# Shaping a minibinder against RNA polymerase subunit sigma-70

The target is a sigma-70 sequence from Pirellulaceae: MPSGQSTTYLPDAATLPFDLRAGAGQAICDSRRDVVAADDDALLVEAIKGQDREAFAAFVSRQQGFVFGYLRSRMLEPSDAEDLCQEVFLRCFVGKVRFPENVPVRPWLLGVARNVLREHVRKVNRRKEVAWTELCLEIDALAENDHDDYSAVQGFLKQCLDSLGKSARDALDMHYYAQMKMSSIGAKLRRSEGAVKLLVFRARQALKNCITRKIHASAND

The starting binder has 66 residues: PVSLFAAIAGLLFDFFRDEVKEYIREFLSRRGINSEEDVEYNYNQLGKSPESKFKVVRVIYRRMRQ

Predicted complex (target, then binder):
């Protein structure tokens, strides 16, 4: 009796040119310094459209750290971020998403990753993780609309810093720029740790008041 | 020392601690989460990277202008 058993064809993860779930998603490829190709992405995308496994593996190697970083910072569970990173590239490999002709690869990959992340949130019943991920997505959306906000606030900060006394400004520089602990700042300034904490607290309050006044003044015009 | 970006982001994030926490509180409240423990948790998570700090400070800046 002939055994005509048909095997259902499924994409086989074991045959994919990448595996990001076995801890490989932490590997950031920064060791390749002999060639920096600014716009090879278009050529890689064309090769991927032809289902070239070696070109796709190179594409994943180049982009995996970027995609994982986006997902990891918006999720509480590292293993979930690894799984979703794999899902992003799986969709690219099996043709579930269309590669754009005139859109940079990284913004497009973030769009795919955002969709994968939203689908994950709908399936997960862990309330704190869902809330964190949704908060991150809301902040992302609000921050996309105006890239000049940082320059404005930075300008106000510079102006307000110029109005501080030297010791207050030095203490802020030591704490925030030099990353010094309050005790180390105290040793350098010949003040107690408590005196430094108070100096920093007063400096922050003065700066906050100054910046708030400048923000409100700019909003009235 | 850290980058100038990271220093400024950290300073501004600390400046607007109460505003950031109030934003988080409002966000969580809309989702039925009213615990201050959860507000602190999300605040601390945002404080883990300069990029997160910068993004939420931009949100606070816009809210203050309205």
């Amino acid at each position: 009796m002939p055994s005509g058993q048909s095997t259902t064809y499924l994409p086989d993860a074991a045959t994919l040119p990448f595996d990001l779930r076995a801890g490989a998603g932490q590997a950031i490829c920064d060791s390749r310094r002999d060639v920096v190709a600014a716009d090879d992405d278009a050529l890689l995308v064309e090769a991927i459209k032809g289902q070239d496994r070696e070109a796709f593996a190179a594409f994943v190697s180049r982009q995996q750290g970027f995609v994982f970083g986006y997902l990891r910072s918006r999720m509480l569970e590292p293993s979930d971020a690894e799984d979703l990173c794999q899902e992003v590239f799986l969709r690219c490999f099996v043709g579930k998403v269309r590669f754009p002709e005139n859109v940079p690869v990284r913004p497009w990959l973030l769009g795919v990753a955002r969709n994968v992340l939203r689908e994950h949130v709908r399936k997960v019943n862990r309330r704190k993780e869902v809330a964190w991920t949704e908060l991150c997505l809301e902040i992302d959306a609000l921050a996309e609309n105006d890239h000049d906000d940082y320059s404005a606030v930075q300008g106000f900060l510079k102006q307000c810093l110029d109005s501080l006394g030297k010791s207050a400004r030095d203490a802020l520089d030591m704490h925030y720029y030099a990353q010094m602990k309050m005790s180390s700042i105290g040793a350098k300034l010949r003040r107690s740790e408590g005196a430094v904490k108070l100096l920093v607290f007063r400096a922050r309050q003065a700066l906050k008041n100054c910046i708030t006044r400048k923000i409100h003044a700019s909003a009235n015009d | 020392p850290v980058s100038l970006f990271a220093a400024i982001a950290g300073l501004l994030f600390d400046f607007f601690r109460d505003e950031v926490k109030e934003y988080i509180r409002e966000f969580l409240s809309r989702r039925g989460i009213n615990s201050e423990e959860d507000v602190e948790y999300n605040y601390n998570q945002l404080g883990k990277s300069p990029e997160s700090k910068f993004k939420v400070v931009r949100v606070i800046y816009r809210r203050m202008r309205q």

The site is mostly helical. Binder helix 1 runs from target Y176 and Y177, past K208, to E134 and E138. Helix 2 lies near target K128 and W132, while helix 3 reaches from target I139 to I215.

All structures and effects described here come from computation rather than experiment. Each variant mutates the running best binder, and its mutations are carried forward only if it ranks higher.

## Helix 1 beside target K208

The first mutation, F15I, replaces a ring lying against target R204, L207 and I211. Versus the starting design, this variant is probably the stronger binder, and it becomes the running best. I15 keeps R204 and L207 but trades I211 for K208, while binder L11 gains target L207. The smaller, branched side chain may let the helix settle more closely.

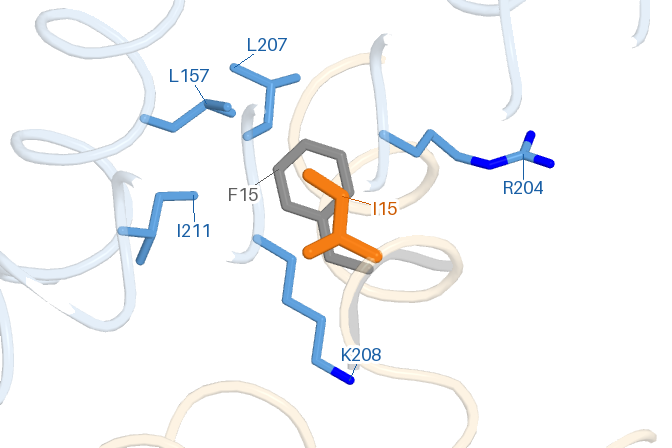
F15I among target R204, L207, K208 and I211, with the old side chain gray, the new one orange and target residues blue. These views use one predicted model apiece and draw its polar contacts as dashes; some don't hold up in repeat predictions, and the text doesn't count them.

E19W removes a salt bridge to target K208. It seems to leave predicted affinity intact. W19 rests against the same lysine, so nonpolar contact may compensate for the lost charge pair.

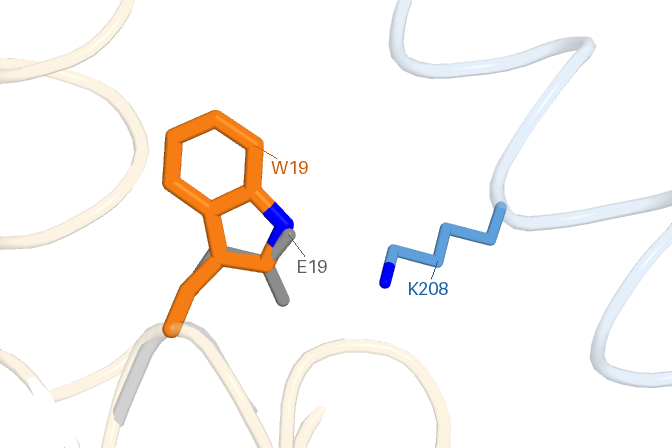
E19W beside target K208.

## Around target I139 and Y176

V56I enlarges a helix 3 residue that touches target I139. The modelled interaction is preserved. I56 meets the same partner while binder Y23 loses it, suggesting that the added carbon brings no net gain in packing.

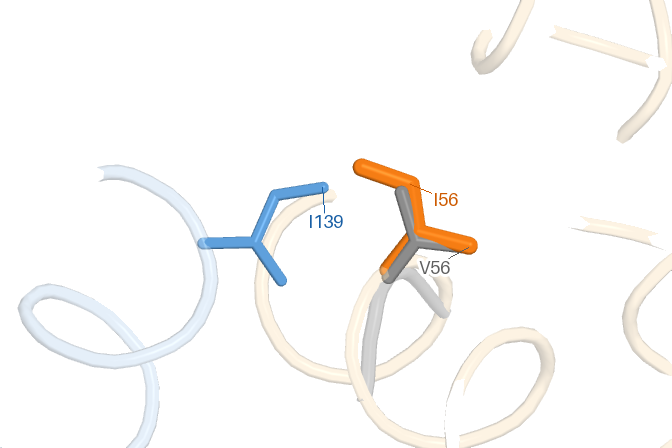
V56I beside target I139.

D14S replaces a helix 1 aspartate that hydrogen-bonds to target Y176 and pairs with R204. The variant is expected to bind as avidly as the running best. Serine keeps the contact and hydrogen bond with Y176, so the salt bridge appears dispensable.

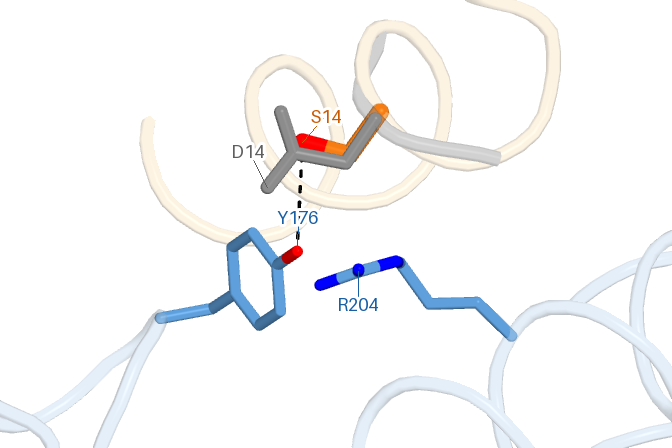
D14S with target Y176 and R204.

In L11M+Y61L, the original leucine touches target L157, Y176, R204 and L207, and the helix 3 tyrosine touches target A152, V153 and I215. The variant is probably an equally good binder. M11 exchanges R204 and L207 for target L161 and L172, while L61 retains V153 and I215. Both sites seem to accept another hydrophobic shape, although opposing effects could cancel.

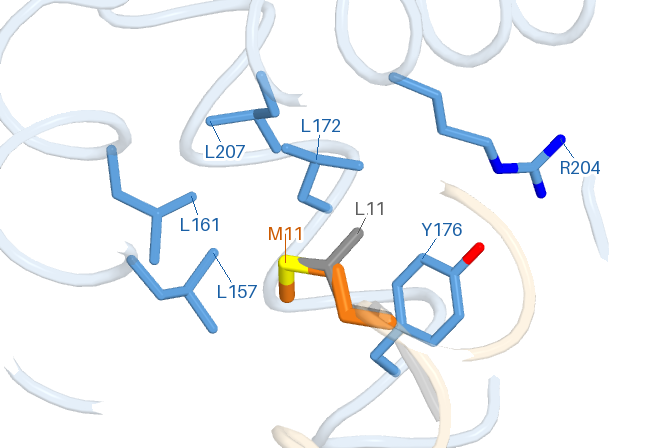
L11M among target L157, L161, L172, Y176, R204 and L207.

## Around target L76, A143 and I211

Y41R+R58I changes a helix 2 tyrosine touching target L76 and a helix 3 arginine touching target A143. The pair seems to enhance predicted affinity and joins the running best. I58 contacts target A143, D146 and D149, and binder R62 gains hydrogen bonds to the backbone of target E144 and N145. R41 sits near target K128, a potentially repulsive pairing. Better seating of helix 3 is plausible, but neither mutation is tested alone.

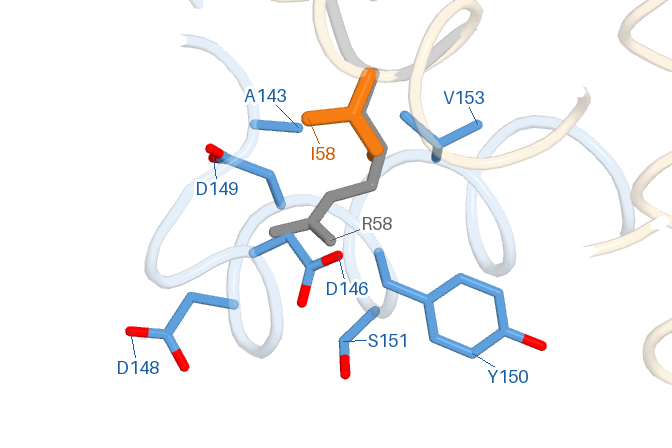
R58I near target A143, D146 and D149.

F16D puts an acid in place of a helix 1 ring that contacts target K208 and I211. The interaction is predicted to be preserved. D16 only grazes K208, but binder Y61 picks up I211, which may offset the loss.

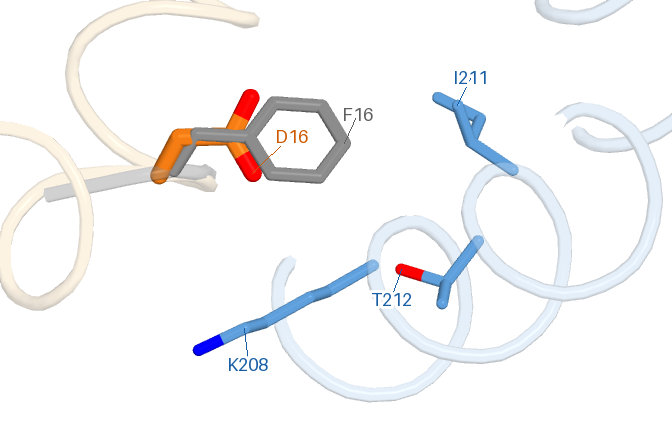
F16D near target K208, I211 and T212.

R62Q replaces the helix 3 arginine that bonds to the backbone of target L142, E144 and N145 and pairs with D149. This binder is expected to hold the target as avidly as the running best. Q62 hydrogen-bonds to the L142 backbone and to D149, so a neutral donor appears sufficient.

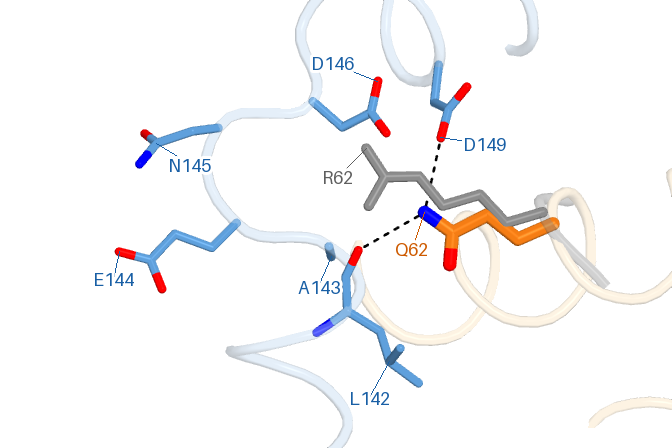
R62Q beside target L142, E144, N145 and D149.

## Target Y176, Y177 and the W132 helix

In D14L+L46G, the original aspartate hydrogen-bonds to target Y176, and the helix 2 leucine lies against target W132 and I139. Versus the running best, the variant is predicted to be a far weaker binder. L14 touches Y176 without the hydrogen bond, and G46 makes no lasting contact. The binder shifts, and its P1 and V2 lose their hold on target Y177. Glycine removes hydrophobic surface and may loosen the helix, but the missing hydrogen bond, which D14S retained, could also matter.

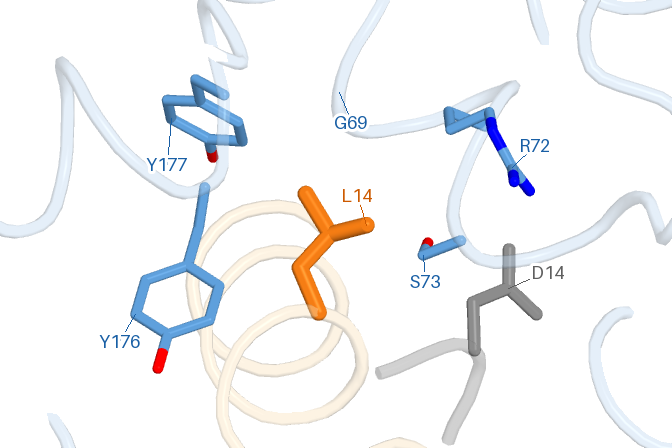
D14L with target S73, Y176 and Y177, showing the running best superimposed on the variant's pose.

P1F+F27Y alters the terminal proline, which touches target Y177, and a helix 1 ring against target E134, L135 and E138. Computed affinity seems unchanged. F1 adds target A178, while Y27 gives up E134 and hydrogen-bonds to the backbone of target A131 and L135. These bonds may only repay the cost of taking a hydroxyl out of water.

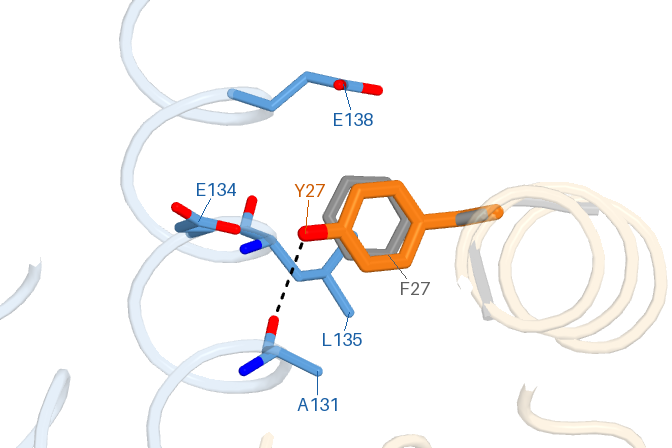
F27Y among target A131, E134, L135 and E138.

I33E+F54Q replaces a loop isoleucine touching target R127 and K128 and a helix 3 phenylalanine touching target D146 and Y150. The modelled interaction holds steady. E33 forms a salt bridge with R127, and Q54 still meets Y150. These positions may be exposed enough to accept polar side chains.

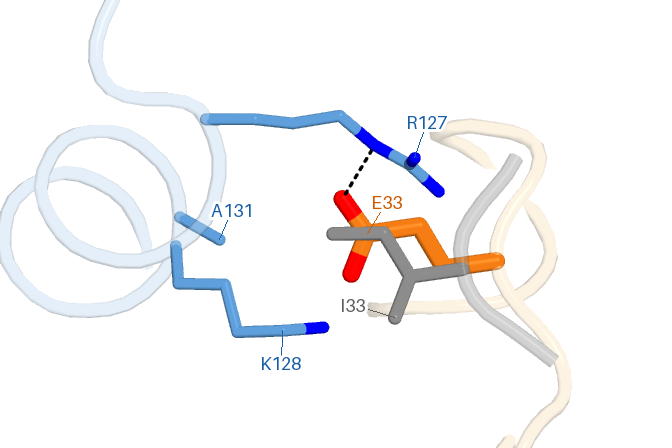
I33E near target R127, K128 and A131.

## The surface between target R74 and W132

S52L changes a helix 3 serine that has no persistent target contact. The variant is expected to bind more avidly than the running best, and it is carried forward. L52 reaches target S73, R74, W132 and C136. Binder E51 also gains a salt bridge to R74, though it approaches the like charge of target D140. Leucine probably covers surface that serine is too short to reach.

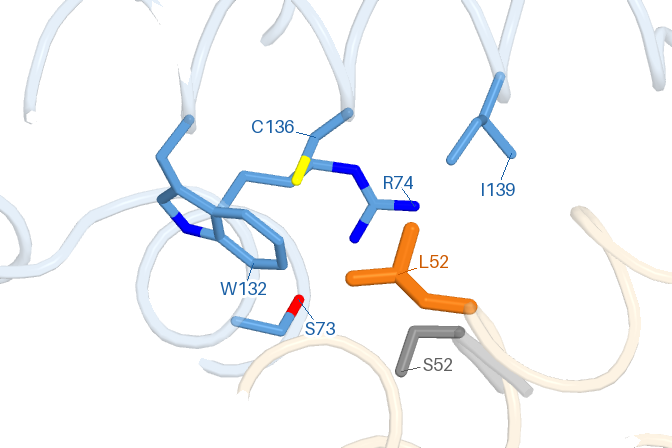
S52L among target S73, R74, W132 and C136.

Q45P replaces a helix 2 glutamine lying against target L76 and W132. Versus the running best, this variant is probably the weaker binder. P45 keeps only W132, and binder D38 loses its packing against target K128. Proline lacks the backbone NH used in helical hydrogen bonds, so it may distort the helix as well as shorten the side chain's reach.

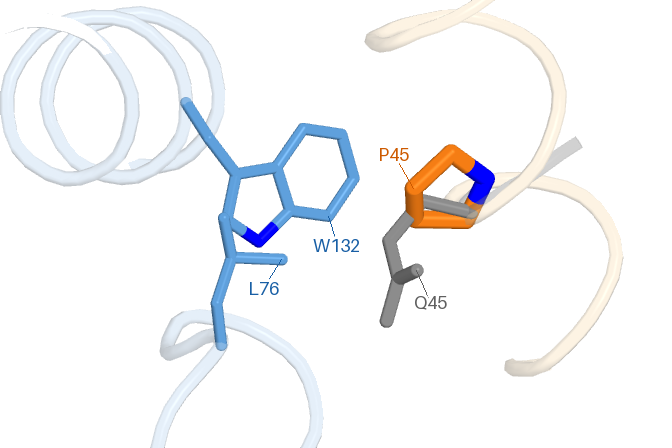
Q45P beside target L76 and W132.

P1M+L52W changes the proline on target Y177 and the leucine on target S73, R74, W132 and C136. The pair seems to leave predicted affinity intact. M1 adds target A178. W52 touches target R74, C136 and I139, while binder E51 loses its salt bridge. The larger hydrophobic side chain apparently redistributes contact without adding value.

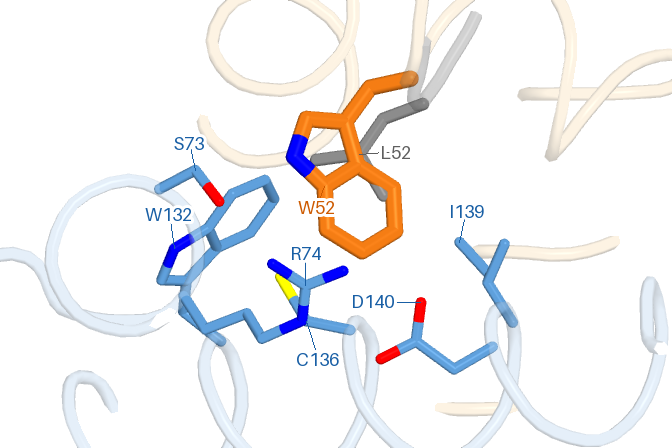
L52W among target R74, W132, C136 and I139.

## Contacts with target K128, I139 and Y177

D38E+V56I lengthens both a helix 2 acid paired with target K128 and the valine touching target I139. The computed interaction is preserved. Both residues keep their partners, and binder Y23 again loses I139. Retaining the chemistry probably matters more here than exact length.

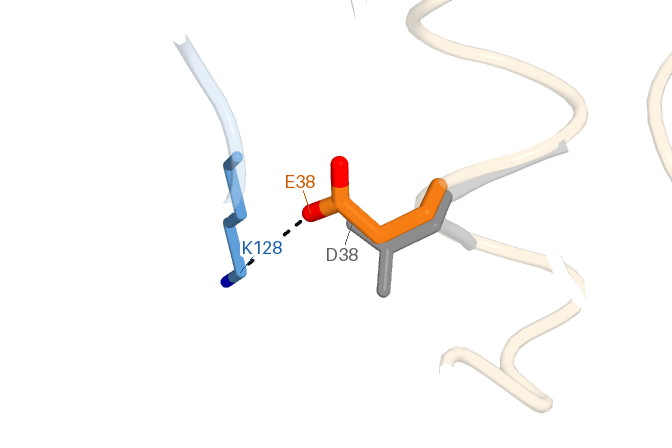
D38E beside target K128.

L4A trims a helix 1 leucine that only brushes target Y177. The variant is predicted to bind as avidly as the running best. A4 is similarly peripheral, suggesting that this side chain contributes little.

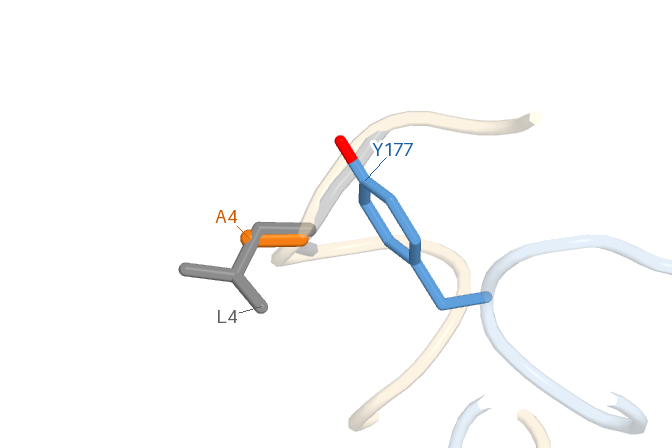
L4A near target Y177.

## The whole interface

The best design carries F15I+Y41R+S52L+R58I: PVSLFAAIAGLLFDIFRDEVKEYIREFLSRRGINSEEDVERNYNQLGKSPELKFKVVIVIYRRMRQ

It ranks far above the starting design, and its interface is predicted with confidence.

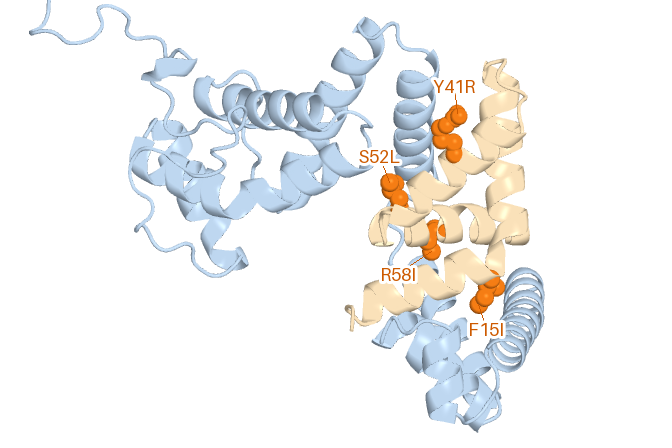
The final complex, with the target pale blue, the binder pale orange and side chains that differ from the start as orange spheres.

The predictions favor hydrophobic contact from all three binder helices. On helix 1, position 11 carries leucine or methionine against target L157 and Y176, and position 15 prefers isoleucine to phenylalanine beside target L207. On helix 2, L46 covers target W132 and I139. On helix 3, position 52 favors a sizeable nonpolar side chain near target R74 and C136, with leucine sufficient, and position 56 accepts valine or isoleucine. Isoleucine at 58, beside target A143, is supported only together with Y41R.

Polar contacts appear more flexible. The favored designs keep a hydrogen bond from position 14 to target Y176, an acid at 38 facing target K128, and a donor at 62 for the target backbone. Binder positions 4, 16 and 19 tolerate quite different side chains. The predictions argue against proline at 45, and against combining glycine at 46 with leucine at 14.